# Recognition of an Acyl Carrier Protein by a Nanobody: A Study of One Interface

## The covered surface

The surface covered by the binder is a mixed one. Nonpolar side chains from neighbouring helices form a greasy patch, acidic residues border it, and a short loop and the start of a helix add polar groups at one edge. The target is the acyl carrier protein of *Mesomycoplasma hyorhinis*, a member of a family that carries growing acyl chains during fatty acid synthesis. The binder is a nanobody, a single antibody domain that makes contact mainly through its CDR loops.

Target sequence: MKKLIYDKLKSYSNKSIHDDSDIYSIGLDSLDFVELITELEEKYNIEITDEELLKAKTVKDVIDLVESKVKK

Starting nanobody sequence: QVQLVESGGGSVQAGGSLRLSCAASGRFFLLFEMAWFRQAPGKERENVAVISHDGGSTYYAESVKGRFTISRDNAKNTVYLQMNSLKPEDTAVYYCAAKLMSEILQTRPGYYDYWGQGTQVTVSS

Modelled complex:
Amino acid sequence: MKKLIYDKLKSYSNKSIHDDSDIYSIGLDSLDFVELITELEEKYNIEITDEELLKAKTVKDVIDLVESKVKK
Amino acid sequence: QVQLVESGGGSVQAGGSLRLSCAASGRFFLLFEMAWFRQAPGKERENVAVISHDGGSTYYAESVKGRFTISRDNAKNTVYLQMNSLKPEDTAVYYCAAKLMSEILQTRPGYYDYWGQGTQVTVSS
């Protein structure tokens, strides 16, 4: 899943992206962000709340959030 | 995905008041900077007001400052525009718009990715 998240982020942004990058400062528009979150939910069969997303500031926070929701 | 639906438009006499509402879908609203725009016939769409994702910052176009108030209720996924002391010049279709939050409030329509269908406001003298 980490590779998927990085691949999508790099497709949206020309900036250097790493674990501590602020997700709201890397140049994603609203459509890209919605697409990323929706695709992660569909691929891993999880639900992410707006409140959880608001608390996730960095790329690593998003990765950790998705990992915490995936069973097994 | 994200849908915005405006309501509360109508006809009112000059000096009157209207309250517009914009209901958002239940997803992503807490992450969105929200705005009201308006468009009169034959004119370009113009910003009226903007509110930050948490309601902590607002912006108003000079033409409406002191008369209009933007607010949001994050528990109801709704943005409001309270319009007081209405003038015939305020006659337009009013649009609710959304974008992912950013460091500064944006007033140009090209920054906004989600739009409602609009609600008509008509102010007669």

Residues are numbered sequentially along each chain as shown, not by an antibody scheme. Nothing here was measured in a laboratory: the structures are computed, and each effect was judged from a structure prediction model's own score for the interface.

In the starting model, CDR1 lay over the nonpolar patch. The binder's Phe28 packed against the target's Phe33, Val34, Ile37 and Leu53, while its Leu31 met Phe33, Leu53 and Leu54. Beside them, the binder's Arg27 formed salt bridges with the target's Glu41 and Asp50. CDR3 covered the other edge, where the binder's Leu100, Asp113 and Tyr114 gathered around the target's Ser30.

## Glycine 26 and the start of CDR1

The first design carried one substitution, glycine 26 to serine. Gly26 sat beside Arg27 in the binder and had no steady contact with the target. The modelled interface deteriorated. Ser26 made no steady contact either, but its neighbours shifted: Arg27 lost its salt bridge with the target's Asp50, and Phe28 and Phe29 lost their backbone hydrogen bonds to the same residue. The added side chain may have disturbed the loop indirectly. The working design stayed as it was.

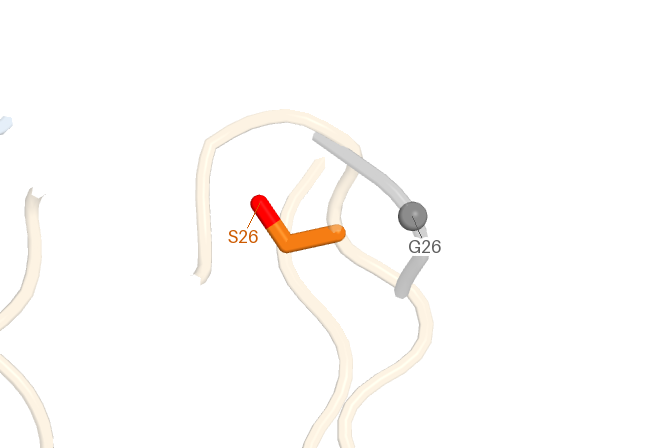
Glycine 26 to serine, with the old residue in gray and the new side chain in orange; target residues would be blue, but none is close enough to be drawn. Here and below, any dashes link polar atoms that lie close in one sampled model; the text follows the consensus of the predictions, so the two can differ.

The next design combined glycine 26 to asparagine with leucine 100 to asparagine. Leu100, in CDR3, packed against the target's Tyr24, Ser30 and Phe33, and its backbone hydrogen-bonded to Ser30. The pair was predicted to be strongly deleterious, and the working design was kept. The model gave no reliable placement, so no new contacts can be read. A polar side chain at position 100 probably suits the nonpolar contacts poorly, but the two effects cannot be separated.

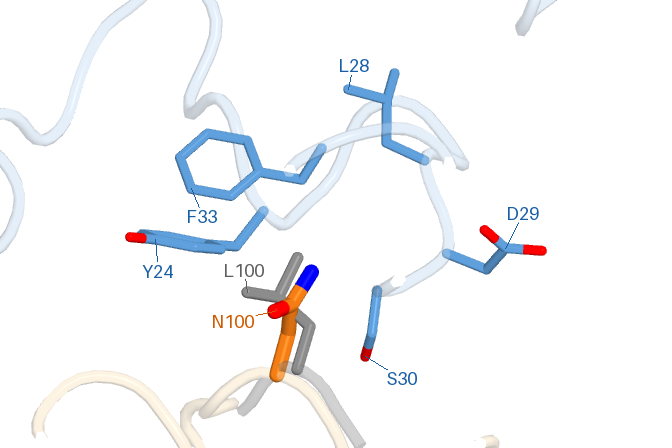
Leucine 100 to asparagine, shown with the target's Tyr24, Leu28, Asp29, Ser30 and Phe33.

Glycine 26 to aspartate was then joined with phenylalanine 28 to asparagine. Phe28 filled the patch formed by the target's Phe33, Val34, Ile37 and Leu53, and its backbone hydrogen-bonded to Asp50. The modelled interaction became far weaker, again without a trustworthy pose, and the working design did not change. Asparagine is a poor chemical match for a nonpolar patch, and Asp26 brought negative charge towards an acidic region; either could have contributed.

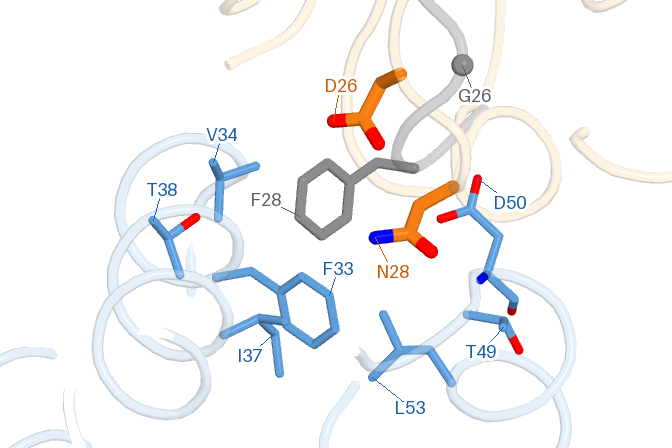
Phenylalanine 28 to asparagine and glycine 26 to aspartate, laid onto the earlier design's pose near the target's Phe33, Val34, Ile37, Asp50 and Leu53.

## The edge around the target's Ser30

Here phenylalanine 32 to glutamate accompanied aspartate 113 to asparagine. Phe32 made only marginal contact with the target's Ser30. Asp113 hydrogen-bonded to Ser30 through both that residue's side chain and its backbone, and packed on Ser30 and Leu31, although it also lay near the like-charged Asp29. The modelled interface grew worse, so the working design remained in place. Glu32 gained a hydrogen bond to Ser30 and Asn113 kept both of its own, yet Arg27 lost its salt bridge with Asp50 and Phe28 lost Phe33. Glu32's negative charge may have been unwelcome on this acidic target, though the pair hides each share.

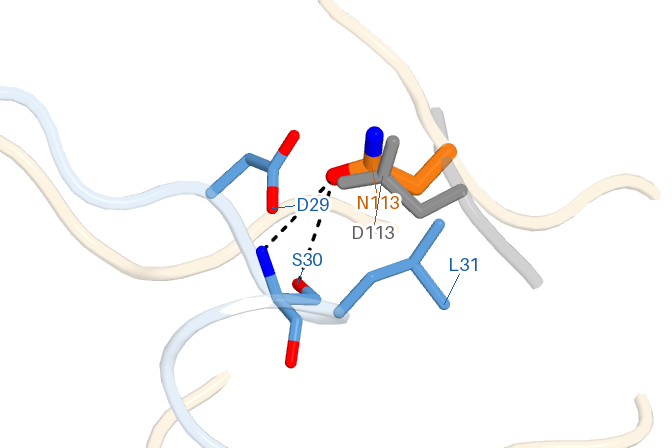
Aspartate 113 to asparagine beside the target's Asp29, Ser30 and Leu31.

Another design paired glycine 26 to arginine with tyrosine 114 to alanine. Gly26 still had no steady target contact, whereas Tyr114 packed on the target's Ser30 and Leu31. The combination was predicted to be essentially neutral and was not carried forward. Arg26 only grazed Asp50, and Ala114 touched nothing steadily. Elsewhere, Phe28 reached Thr38, Phe32 packed on Ser30 and Met101 met Leu54, while the backbone hydrogen bonds of Phe29 and Leu100 disappeared. These gains and losses may have roughly balanced.

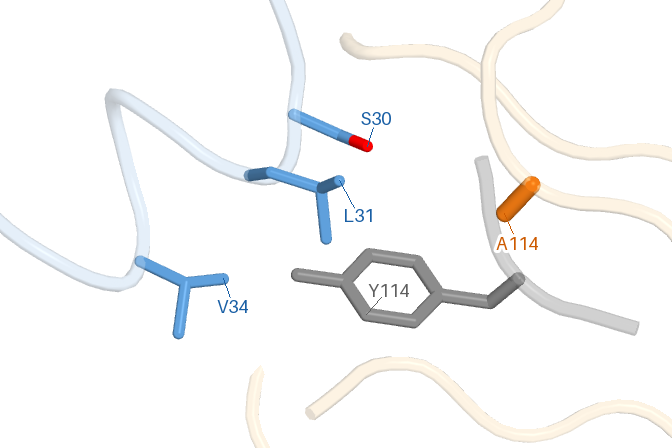
Tyrosine 114 to alanine, with the target's Ser30, Leu31 and Val34.

## Phenylalanine 28 and leucine 30 in CDR1

Phenylalanine 28 to tyrosine came together with leucine 100 to serine. In the working design, Phe28 still occupied the patch around the target's Phe33, Val34, Ile37 and Leu53, and Leu100 still packed on Tyr24, Ser30 and Phe33. The modelled interface deteriorated severely, and the earlier sequence was retained. No dependable pose emerged. Both substitutions placed a hydroxyl group where a purely nonpolar side chain had been, which may explain the loss without showing which mattered more.

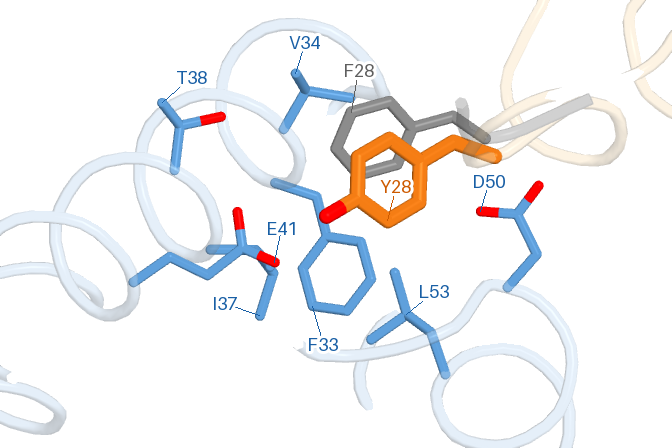
Phenylalanine 28 to tyrosine, facing the target's Phe33, Val34, Ile37, Asp50 and Leu53.

Leucine 30 to phenylalanine was examined alone. Leu30 packed against the target's Asp50 and Glu51, at the acidic border of the patch. This single substitution was predicted to be strongly deleterious, and the working design stood. The pose was too uncertain to show what Phe30 touched. One plausible reason is size: the larger aromatic ring may not have fitted in leucine's place.

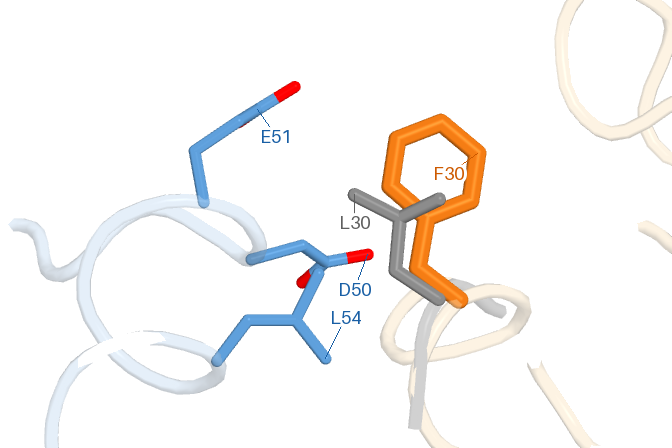
Leucine 30 to phenylalanine, near the target's Asp50, Glu51 and Leu54.

Phenylalanine 28 to isoleucine was also a single change, at the residue packed on the target's Phe33, Val34, Ile37 and Leu53. The modelled interaction weakened, and the working design was left unaltered. Ile28 kept the backbone hydrogen bond to Asp50 but packed only on Val34. Isoleucine is nonpolar but smaller than phenylalanine and lacks its ring, so it probably covered less of the patch.

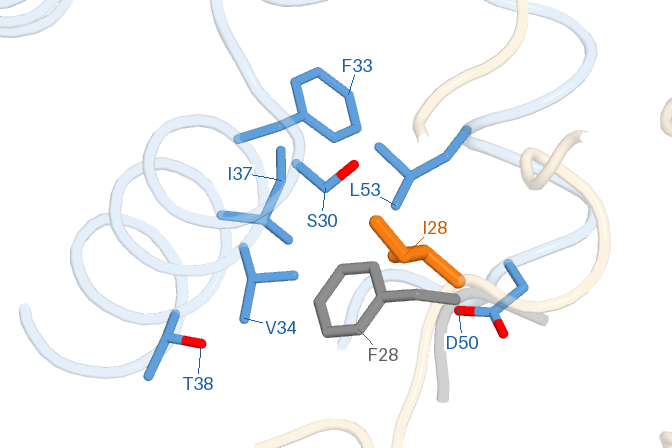
Phenylalanine 28 to isoleucine, with the target's Phe33, Val34, Ile37, Asp50 and Leu53.

Leucine 30 to tyrosine and leucine 100 to methionine were introduced together. The first replaced the side chain lying on the target's Asp50 and Glu51; the second replaced the one lying on Tyr24, Ser30 and Phe33. The modelled interface became much worse, and neither substitution was kept. Without a confident pose, their new contacts remain unknown. Tyr30, like Phe30, is a bulky aromatic residue and may have been the greater burden, but methionine's part was not isolated.

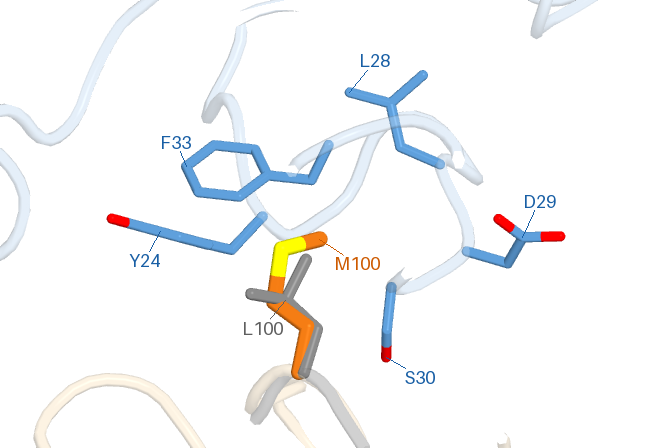
Leucine 100 to methionine, beside the target's Tyr24, Leu28, Asp29, Ser30 and Phe33.

## The centre of CDR1 over the target's leucines

The next pair was leucine 31 to glutamine with tyrosine 114 to glutamine. Leu31 packed on the target's Phe33, Leu53 and Leu54, and Tyr114 on Ser30 and Leu31. The modelled interface improved, and this pair became the working design. Gln31 packed on Tyr24 and Phe33, and its side chain hydrogen-bonded to the backbone of Asp50; Gln114 hydrogen-bonded to Ser30. These polar contacts may have repaid the lost nonpolar ones, although the contribution of each glutamine is unknown.

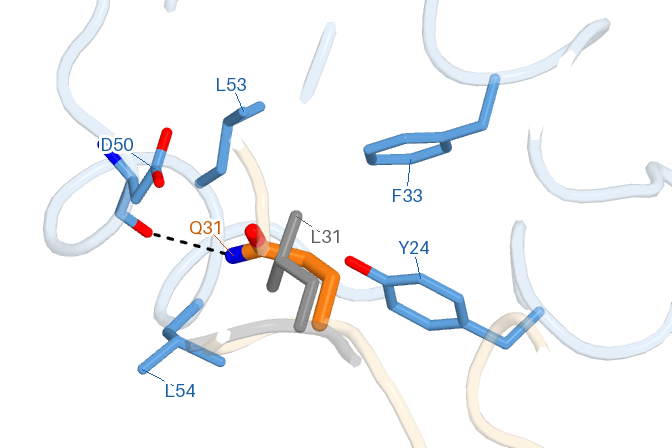
Leucine 31 to glutamine, with the target's Tyr24, Phe33, Asp50, Leu53 and Leu54.

On this new background, leucine 30 to glycine removed the side chain that packed on the target's Asp50 and Glu51. The result was predicted to be deleterious, and the double-glutamine design was retained. Gly30 hardly met Leu54, while Phe28 gained packing on Asp50 and Gln31 on Leu54. Those gains apparently did not make up for the missing leucine side chain.

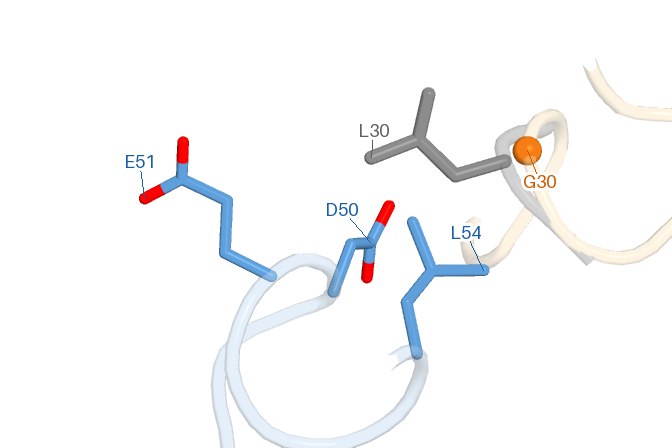
Leucine 30 to glycine, near the target's Asp50, Glu51 and Leu54.

Leucine 30 to asparagine was then combined with histidine 53 to leucine. Leu30 rested on the target's Asp50 and Glu51; His53, in CDR2, came only slightly into contact with Leu54. The modelled interaction became far weaker, and the working design was unchanged. The model offered no firm pose. Replacing Leu30 with a polar residue may have contributed, but the effect of Leu53 in the binder cannot be told apart from it.

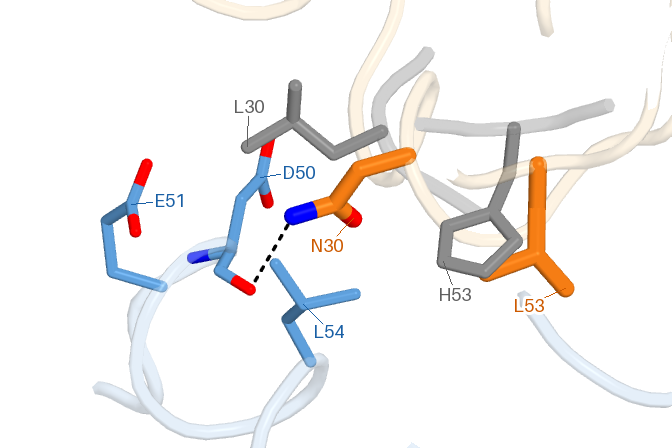
Leucine 30 to asparagine and histidine 53 to leucine, with the target's Asp50, Glu51 and Leu54.

Glutamine 31 to phenylalanine was tried by itself. Gln31 packed on the target's Tyr24 and Phe33 and held the backbone of Asp50 with a side-chain hydrogen bond. The modelled interface improved again, and Phe31 entered the working design beside Gln114. The new ring packed on Phe33, Asp50, Leu53 and Leu54. Leu100 also regained Ser30, though Phe28 lost its backbone hydrogen bond to Asp50. A large aromatic side chain probably suits this largely nonpolar site better than glutamine.

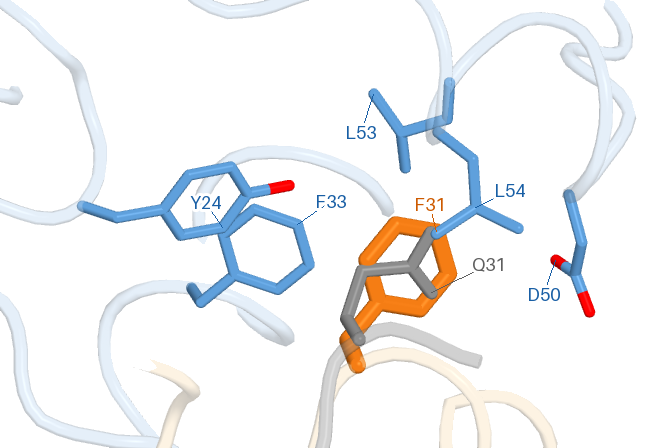
Glutamine 31 to phenylalanine, shown against the target's Tyr24, Phe33, Asp50, Leu53 and Leu54.

Phenylalanine 31 to threonine was joined with leucine 100 to phenylalanine. Phe31 covered the target's Phe33, Asp50, Leu53 and Leu54, while Leu100 now packed on Tyr24, Leu28, Asp29, Ser30 and Phe33. The pair was predicted to be highly deleterious, so the working design persisted. Its contacts could not be resolved. Threonine is smaller and more polar than phenylalanine, a likely handicap, but Phe100 may also have done harm.

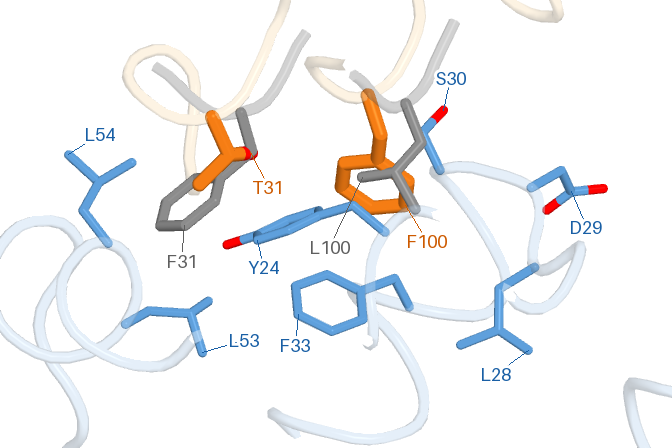
Leucine 100 to phenylalanine and phenylalanine 31 to threonine, with the target's Tyr24, Leu28, Phe33, Leu53 and Leu54.

Phenylalanine 31 to leucine appeared alongside serine 102 to phenylalanine. The first altered the side chain over the target's Phe33, Asp50, Leu53 and Leu54; the second altered a residue that only skimmed Tyr24. The modelled interface deteriorated greatly, and both positions kept their earlier residues. Leu31 held Phe33, Leu53 and Leu54 but not Asp50. Phe102 packed on Tyr24, where Leu100 lost its hold, and Arg27 lost its salt bridge with Asp50. Phe102 may have crowded Leu100, but the pair leaves this unsettled.

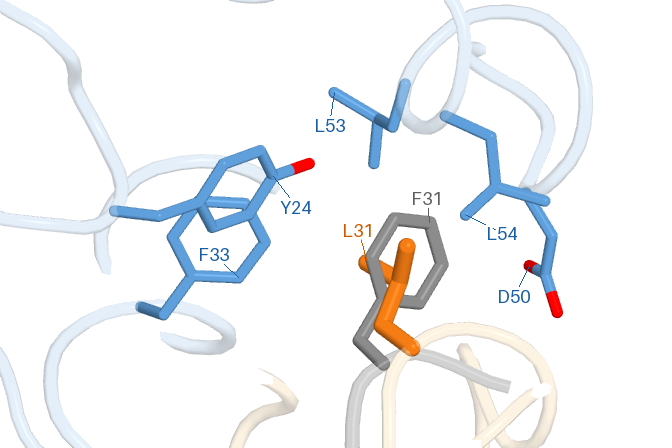
Phenylalanine 31 to leucine, facing the target's Tyr24, Phe33, Asp50, Leu53 and Leu54.

Phenylalanine 31 to histidine changed only the side chain resting on the target's Phe33, Asp50, Leu53 and Leu54. The modelled interaction weakened, and Phe31 was retained. His31 still packed on Phe33, Leu53 and Leu54 but lost Asp50. Phe28 regained its backbone hydrogen bond to Asp50, whereas Leu100 lost its packing on Ser30. Histidine has a ring but is more polar than phenylalanine, which may make it less suited to the leucines.

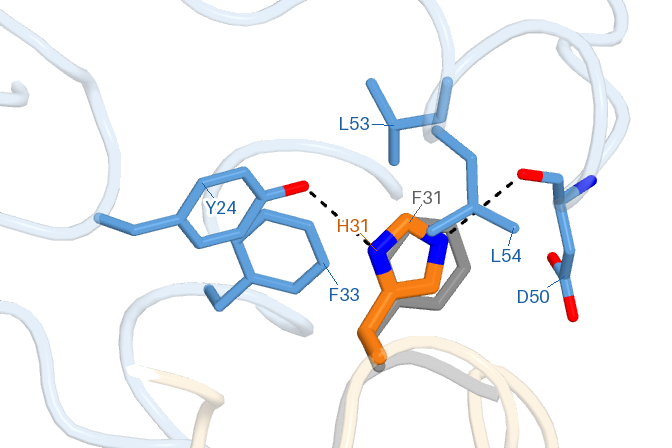
Phenylalanine 31 to histidine, near the target's Tyr24, Phe33, Asp50, Leu53 and Leu54.

## The assembled interface

The best design overall was the one with Phe31 and Gln114. Its modelled interface was far better than that of the starting nanobody.

Best nanobody sequence: QVQLVESGGGSVQAGGSLRLSCAASGRFFLFFEMAWFRQAPGKERENVAVISHDGGSTYYAESVKGRFTISRDNAKNTVYLQMNSLKPEDTAVYYCAAKLMSEILQTRPGYYDQWGQGTQVTVSS

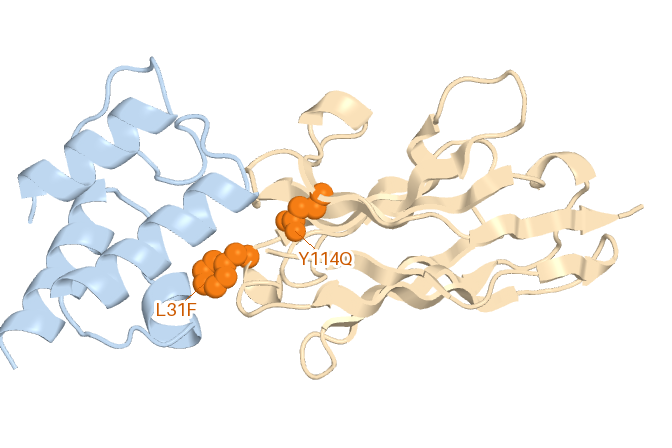
The whole complex, with the target in pale blue, the binder in pale orange, and the side chains that differ from the start as orange spheres.

## What this target wants from a binder

The predictions favor a nonpolar CDR1 with an aromatic residue at both 28 and 31. Phe28 serves the patch of Phe33, Val34 and Ile37; isoleucine alone weakened it, and asparagine and tyrosine fared badly in pairs. Phe31 suits Phe33, Leu53 and Leu54 better than glutamine or histidine did. Leucine is favored at position 30, where both removing the side chain and enlarging it to phenylalanine were harmful.

Arg27 complements the target's Glu41 and Asp50 and was never varied, so its importance is inferred from its contacts. Position 26 gives no clear rule: serine alone did harm, while arginine was neutral alongside Ala114.

In CDR3, leucine looks sensible at position 100, although every replacement there came with another change. Asp113 bonds to Ser30 despite lying near Asp29, and its replacement was likewise never isolated. Position 114 seems more tolerant: alanine appeared in a neutral pair and glutamine in a favorable one. The predictions advise against polar side chains over the nonpolar patch and bulky aromatics at position 30, and suggest caution with added negative charge near the target's acidic residues.